# Minibinder mutants against a putative pyridoxamine 5'-phosphate oxidase domain

The target is a pyridoxamine 5'-phosphate oxidase putative domain-containing protein from a Solirubrobacterales bacterium.

Target sequence: MAELEGRSLEIVRDGKNYAVVSIPTEDGSVQAVVVWAHVDDNGNVTLNSAEGRAWPANLRKAGKATITMMADGNPYEWTSIRARLVEDTHDGADEDINMLAKKYIDEDVYPWKGPDEIRVKFTLEPEKVTYIKQG

Starting binder: DSLKSFSFTYDFNIGGEKYSLEIEFELMEDGEAFLNVDVRDPDGEEFSFELLIDPEVAKSFKSDDDEVEVVQAAAQYVLEKR

Here is the predicted structure of the unmutated complex.
């Protein structure tokens, strides 16, 4: 088990950095999606989605993903986190997407939730953390 | 039909190795958003991939700077796959 620490932790927790989540699919391909991300008090990566999209379904099937994030748009400083899915819940998922909206777009409440939309929160435990800084 | 689309070329060099990316962004009327990425790697080999952009990210774009950061995330994905 690896720990998310140092600059890798700062990139995920403290920045408004977009994450690319790479999810292996059954046919040997990879689904890649750009998302908002955060980290919980246990050092696990948290993601949020809505039921009905393909990538949450694929994440559930795979049970793992790689999360890649660049520091402040700088392609010369980035982290890659190989992680396994350890929690998949609707509990607290609305509060979680509100926190992400505050973090990324400075809105107290997520402004685009549909009337029938069901949010889901994923918790992913890091297994390997790579950090690169060139120069 | 797309509500918004644009494309650019993004070049970067890491560890003395040059990558050239041709990127097309599309935001569709139904809320789906995509990057279509064509890559030329340092050896001159070419490959392509698609990045989906989750609706909350796509809806949050307010300027070209946000779109550039998403394009740079495509570069990170390329580097991870090496």
């Amino acid at each position: 088990m690896a720990e998310l620490e140092g600059r890798s932790l700062e990139i995920v927790r403290d920045g408004k950095n977009y994450a690319v989540v790479s999810i292996p699919t059954e046919d040997g391909s990879v689904q890649a999606v750009v998302v908002w991300a955060h980290v919980d008090d246990n050092g696990n990566v948290t993601l949020n989605s809505a039921e009905g999209r393909a990538w949450p379904a694929n994440l559930r099937k795979a049970g793992k993903a790689t999360i890649t994030m660049m520091a402040d748009g700088n392609p010369y400083e980035w982290t890659s986190i190989r992680a396994r899915l350890v929690e998949d819940t609707h509990d607290g998922a609305d509060e979680d997407i509100n926190m992400l909206a505050k973090k990324y777009i400075d809105e107290d409440v997520y402004p685009w939730k549909g009337p029938d939309e069901i949010r889901v929160k994923f918790t992913l435990e890091p297994e390997k953390v790579t950090y690169i800084k060139q120069g | 039909d797309s509500l918004k689309s644009f494309s650019f070329t993004y070049d970067f060099n890491i560890g003395g190795e040059k990558y050239s990316l041709e990127i097309e962004f599309e935001l569709m009327e139904d809320g789906e958003a995509f990057l279509n990425v064509d890559v030329r790697d340092p050896d001159g080999e070419e490959f392509s991939f698609e990045l989906l952009i989750d609706p909350e990210v796509a809806k949050s774009f307010k300027s070209d700077d946000d779109e550039v950061e998403v394009v740079q995330a495509a570069a990170q994905y390329v580097l991870e796959k090496r």

All structures and binding effects here are computed, and only experiments could confirm them.

## 1. L51E, L52F

With L51E and L52F introduced into the starting binder, our first template, predicted affinity falls sharply. Both leucines sit in strand 4: L51 touches target A32, and L52 pairs its backbone with target A32 and V34. The mutant cannot be placed reliably. A charge beside this nonpolar patch may be costly, though the bulkier phenylalanine could also contribute.

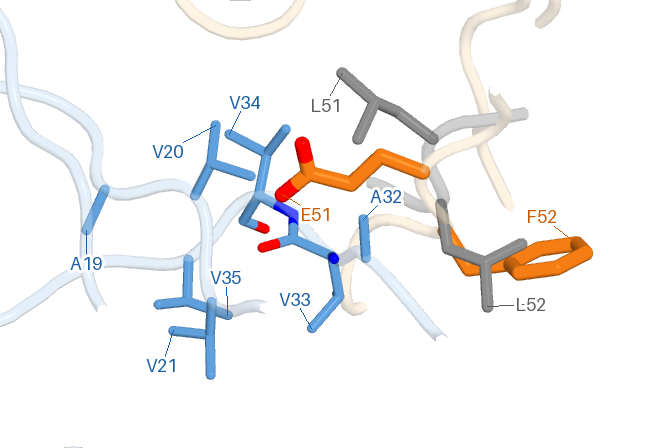
L51E and L52F overlaid on the template's pose near target A32, V33 and V34, with old side chains gray, new ones orange and target residues blue. Here and below, any dashes link polar atoms that lie close in one sampled model; the text counts only contacts that most of the models share.

## 2. D54A, E56K, F61V, Y77M

The D54A, E56K, F61V, Y77M mutant is predicted to perform far worse than the template. Binder D54 forms a salt bridge with target R53, and E56 with target R53 and R119, while binder F61 and Y77 cover target Y18 and V20/A32 respectively. No dependable pose emerges. Removing one acid and reversing the other plausibly leaves the arginines facing repulsion.

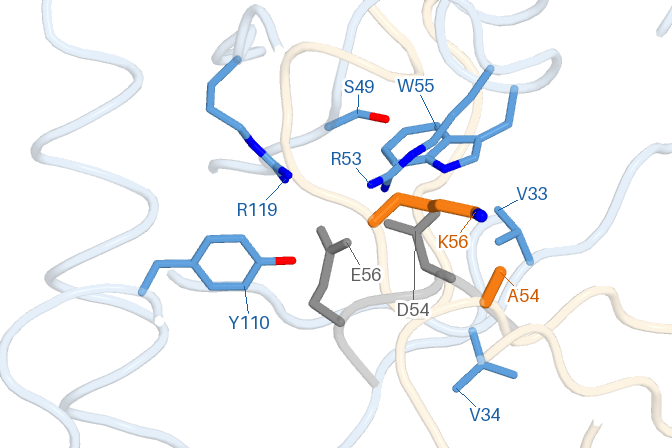
D54A and E56K overlaid on the template's pose near target R53, W55 and R119.

## 3. I14F, L52T, D54E, K59R

Flag on I14F, L52T, D54E and K59R: a large predicted affinity gain. In the loop after strand 4, binder E54 keeps the aspartate's bonds to target V34, R53 and W55 and adds a hydrogen bond to target S49, probably thanks to its extra methylene. Binder T52, a good strand former, retains backbone pairing with target V34 but not A32, and binder R59 lies against target W112 as the lysine did.

Binder F14 loses the isoleucine's contact with target Q134, and its neighbours' hydrogen bonds to the target disappear. No mutation is isolated, and all four carry forward as the new template.

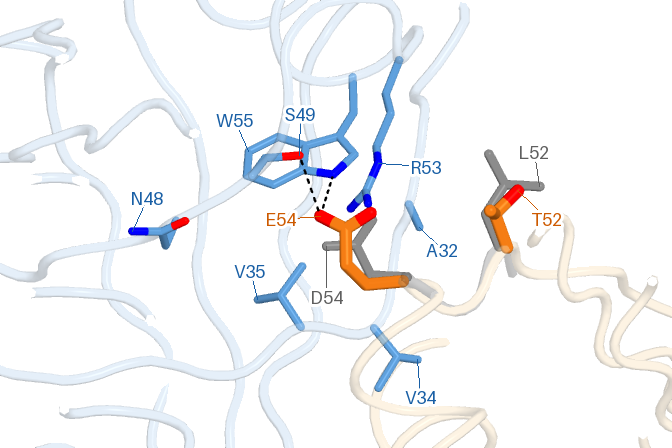
D54E and L52T with target V34, S49, R53 and W55.

## 4. R59G, K62I, Y77H, E80N

Affinity annotation (R59G, K62I, Y77H, E80N): a steep predicted decline from the template. Binder G59 gives up target W112, and I62 loses a marginal contact with target I105. In helix 2, H77 keeps target V20 and A32 but not S22, while N80 trades target W78 for a hydrogen bond to T68. Uncovering both tryptophans may explain the loss.

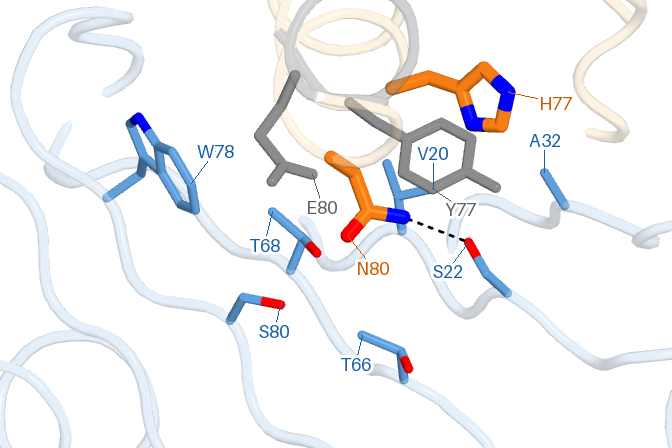
Y77H and E80N with target V20, S22, A32, T68 and W78.

## 5. D41K, E69Q, Q76L, Y77G

The combination D41K, E69Q, Q76L and Y77G is likely a setback for predicted binding. Binder position 41 stays off the interface, Q69 adds target M70, and L76 keeps the glutamine's partners, target M70 and W78. The clearest casualty is binder Y77, whose ring covered target V20, S22 and A32. Glycine only grazes target T68 and may also loosen helix 2.

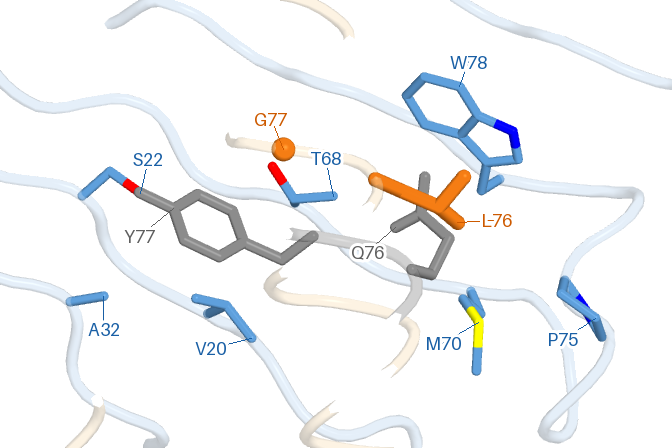
Q76L and Y77G with target V20, S22, A32, M70 and W78.

## 6. E54V, S60R, A73G, E80R

With E54V, S60R, A73G and E80R, modelled engagement of the target wanes drastically. The complex has no well-defined arrangement. Valine cannot supply binder E54's salt bridge or side-chain hydrogen bonds. Arginines replace binder S60, beside target W112, and E80, beside target W78, while glycine may weaken helix 2. Any of these could contribute.

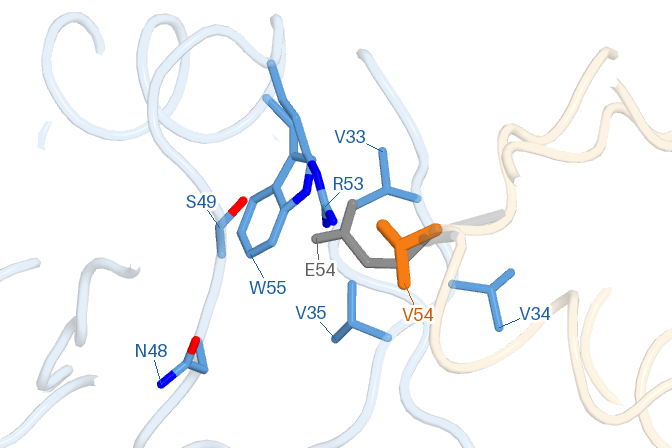
E54V with target V34, S49, R53 and W55.

## 7. V57W, R59I, Q72I, Y77I

Introducing V57W, R59I, Q72I and Y77I lowers predicted affinity greatly, leaving no trustworthy pose. Binder V57, in helix 1, nestles among target Y18, V34, V35 and W36, where tryptophan is probably too large. The isoleucines also remove binder Q72's hydrogen bond to the target G73 backbone, the Y77 ring, and the long R59 side chain beside target W112.

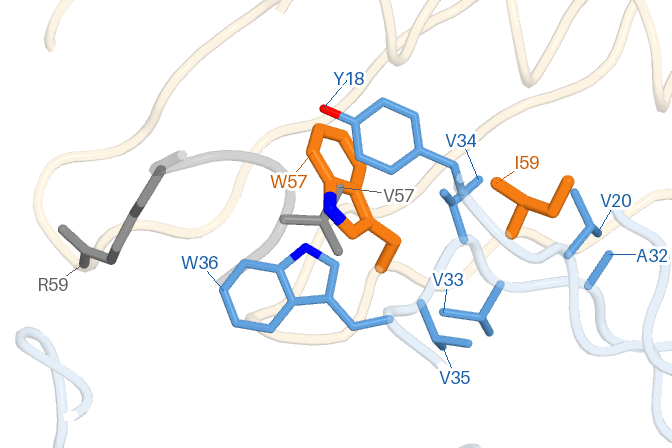
V57W and R59I overlaid on the template's pose, with target Y18, V34, V35 and W36.

## 8. E54A, S60L, E69P, Y77G

Against the target, the E54A, S60L, E69P, Y77G mutant is expected to fare much worse than the template. Binder A54 retains only the backbone pairing with target V34, and G77 makes no lasting contact. Binder L60 exchanges target W112 for Y18 and I105, while P69 loses target Y18 and may distort helix 2. Backbone pairing apparently cannot make up for these side-chain losses.

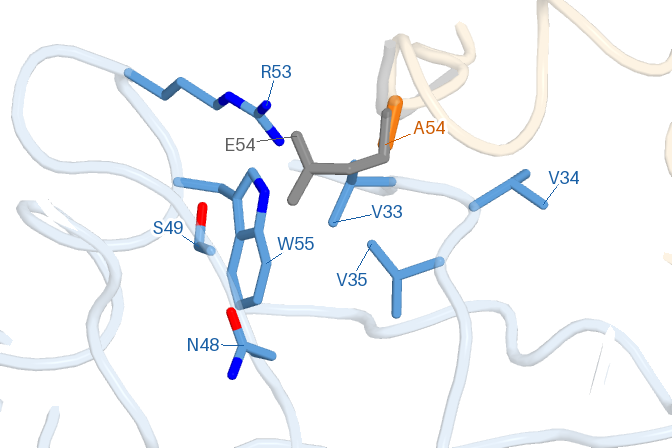
E54A with target V34, S49, R53 and W55.

## 9. Q76L, E80R

Flag on Q76L and E80R: a large predicted affinity loss. Both helix 2 residues keep their partners and add target T68, and binder R80 also hydrogen-bonds to target S80. Elsewhere, binder T52 exchanges its contact with target V33 for hydrogen bonds to A32, and binder S60 leaves target W112. These contacts do not readily explain so large a drop.

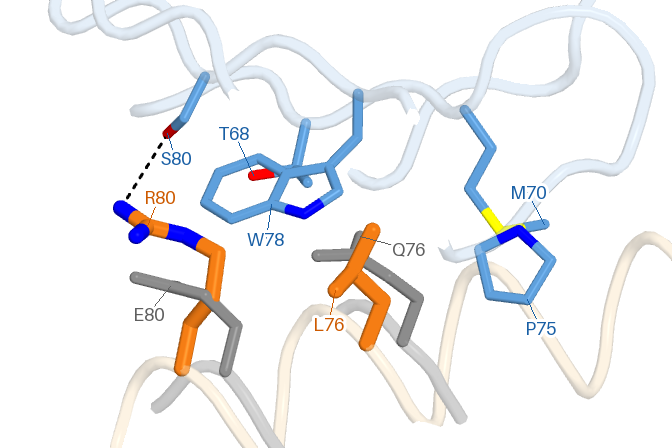
Q76L and E80R with target T68, M70, W78 and S80.

## 10. L51I, P55W

Affinity annotation (L51I, P55W): a predicted improvement over the template. Binder I51 keeps target A32 but loses V20, and its β-branched shape suits a strand. At the start of helix 1, the proline touched target R53, whereas binder W55 reaches target W112. Binder S60 also gains target W36 and I105.

Fuller coverage of this aromatic patch is a plausible cause, although neither mutation is tested alone. Both enter the template.

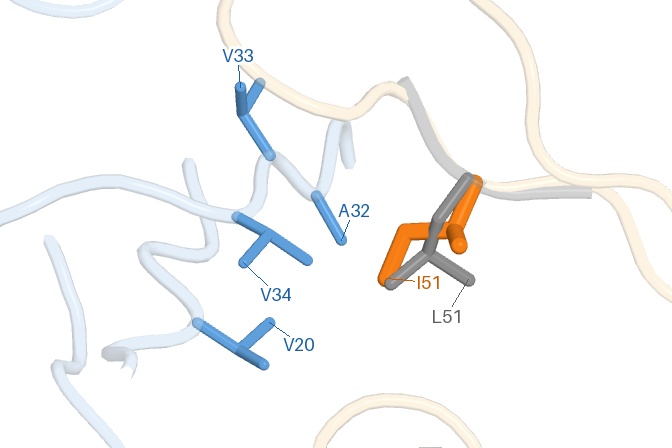
L51I with target V20, A32, V33 and V34.

## 11. G16L, E54D, E56D, E69D

G16L with E54D, E56D and E69D is likely a major setback for predicted affinity. The shortened acids keep their charge: binder D54 and D56 preserve the salt bridges, and D69 still meets target Y18. However, D54 no longer reaches target S49, binder S60 loses target W36 and I105, and L16 makes no stable contact. Side-chain length seems to matter alongside charge, consistent with mutant 3.

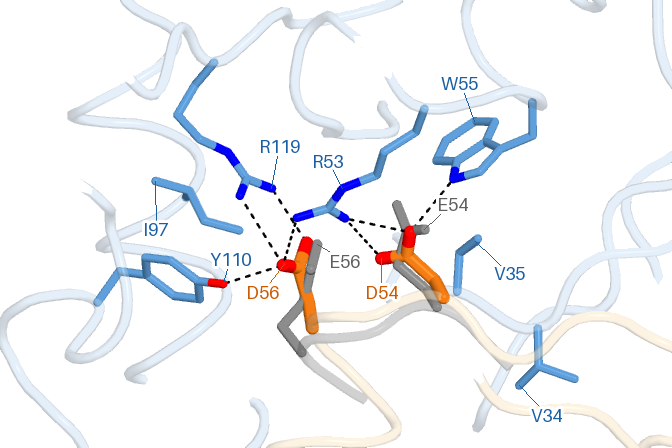
E54D and E56D with target R53, W55, Y110 and R119.

## 12. E54S, E56D, E69K, Y77K

Predicted engagement by the E54S, E56D, E69K, Y77K mutant weakens sharply. Binder S54 bonds only to the target V34 backbone, abandoning target S49, R53 and W55. Binder D56 keeps both salt bridges and K69 stays against target Y18, but K77 merely brushes the surface the tyrosine covered. The missing acid and ring are the likeliest causes.

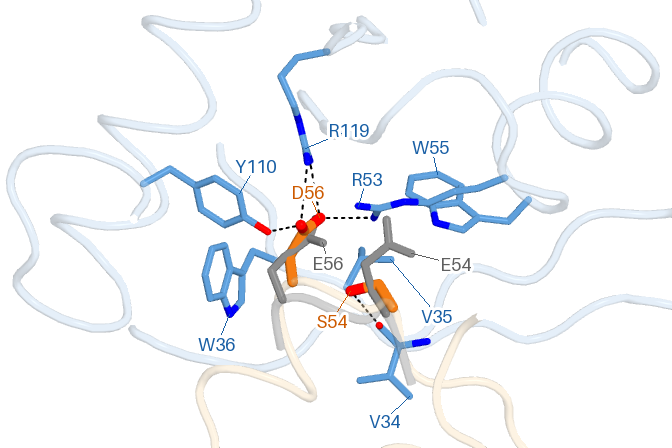
E54S and E56D with target V34, R53, W55 and R119.

## 13. W55P, F61I, E69L, Q76L

With W55P, F61I, E69L and Q76L introduced, computed affinity drops steeply. Binder P55 returns from target W112 to R53, and S60 loses target W36, I105 and W112. Binder I61 scarcely reaches target Y18, though L69 still touches it. Binder L76 adds target T68 and M69, but this apparently cannot offset the thinner coverage of the aromatic residues.

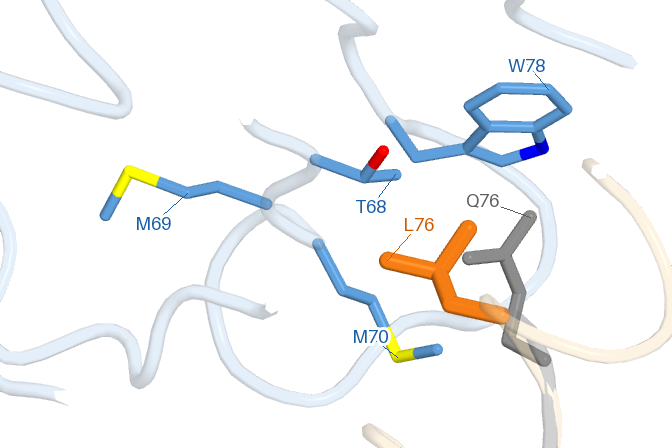
Q76L with target T68, M69, M70 and W78.

## 14. I51W, E54M, S60Y, Q72S

The I51W, E54M, S60Y, Q72S mutant is predicted to perform far below the template, and its placement is uncertain. Methionine offers length at binder position 54, but no charge for target R53. Large rings replace binder I51, against target A32, and S60, among target W36, I105 and W112, possibly crowding both sites. Serine shortens binder Q72, which touched target M70.

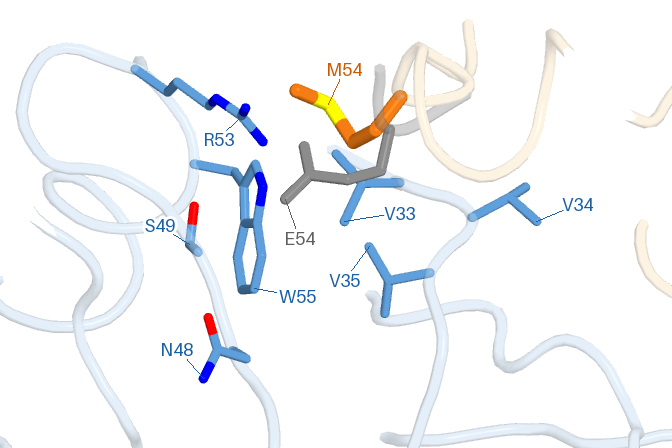
E54M with target V34, S49, R53 and W55.

## 15. S60Y, F61K, V70Y, Y77M

Flag on S60Y, F61K, V70Y and Y77M: a severe predicted loss of affinity. Binder Y60 keeps only target I105, K61 leaves target Y18, and Y70 skims Y18 while losing target V34. Binder M77 retains only target A32, and binder W55 parts from target W112. The new tyrosines seem to fit poorly where compact side chains sat.

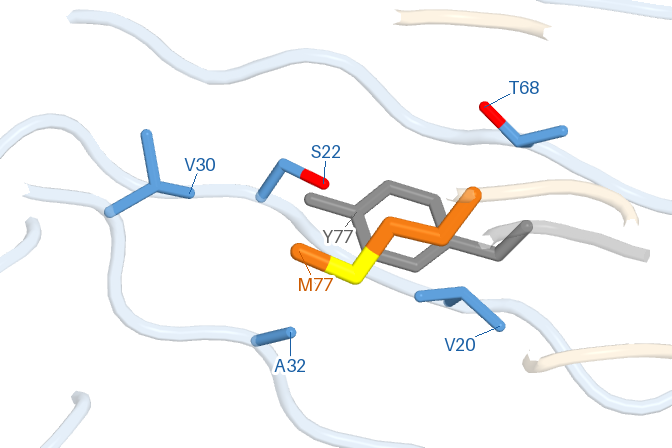
Y77M with target V20, S22 and A32.

## 16. G16Q, E54K, E56R, Q76L

Affinity annotation (G16Q, E54K, E56R, Q76L): a large predicted decline, with no reliable pose. Binder G16 was peripheral, and leucine at 76 has been accommodated in earlier models. Suspicion therefore falls on the two charge reversals, which replace the salt-bridge partners of target R53 and R119 with positive groups.

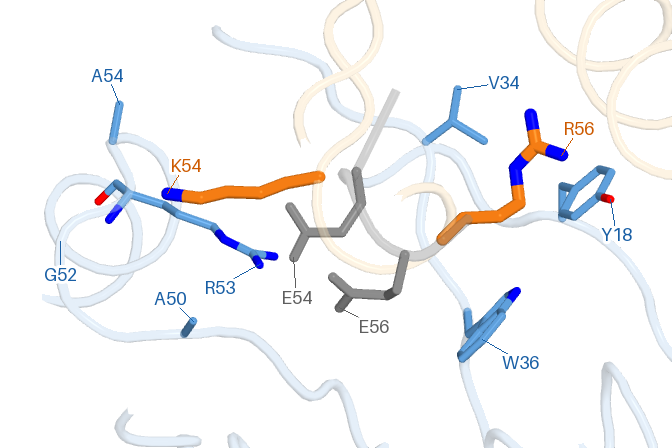
E54K and E56R overlaid on the template's pose near target V34, W36 and R53.

## 17. E50P, Y77G

E50P with Y77G is likely a serious setback, and the prediction settles on no clear complex. Binder E50 has no persistent target contact, but proline there could disrupt strand 4 just before it pairs with the target. Glycine again uncovers target V20, S22 and A32. Mutants 5 and 8 kept a pose with Y77G, so the proline may add damage of its own.

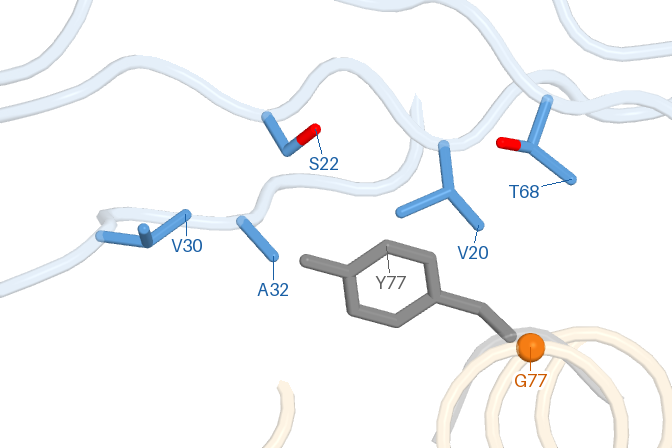
Y77G overlaid on the template's pose near target V20, S22 and A32.

## What the predictions favor

The best design is mutant 10, which carries I14F, L51I, L52T, D54E, P55W and K59R. It is predicted to bind far better than the start, with a confidently modelled interface.

Final binder: DSLKSFSFTYDFNFGGEKYSLEIEFELMEDGEAFLNVDVRDPDGEEFSFEITIEWEVARSFKSDDDEVEVVQAAAQYVLEKR

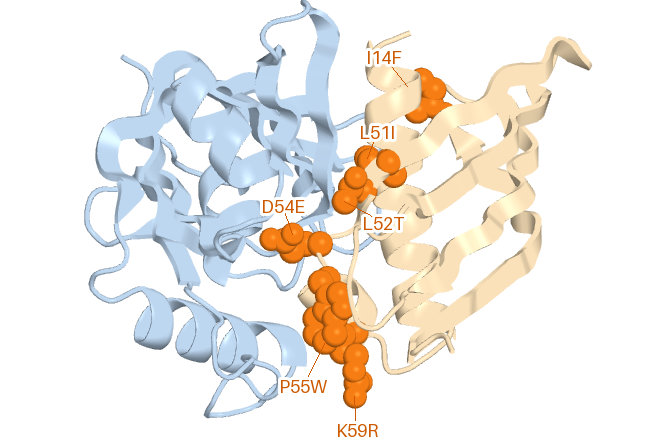
The final complex, with the target pale blue, the binder pale orange and side chains that differ from the start as orange spheres.

Because every mutant combines changes, preferences at individual positions are inferences. The predictions favor an intact strand 4, with compact residues at binder positions 51 to 53 along target A32 to V34, and backbone pairing to V34 from positions 52 and 54. They favor glutamate at binder 54, long enough to join target S49, R53 and W55, and an acid at binder 56 for target R53 and R119.

Around target Y18, W36 and W112, the favored binder mixes large and small side chains: W55, R59 and F61 provide cover, while V57, S60 and V70 fit the tighter spaces. On helix 2, it keeps Y77 over target V20, S22 and A32, with Q76 and E80 beside target W78.

The predictions argue against neutral or positive residues at binder 54, positive ones at 56, a charge at 51, and bulky rings at 51, 57, 60 or 70. Replacing Y77, or putting proline or glycine within the contacting strand and helices, also accompanies predicted losses. So does Q76L, even where it adds contacts.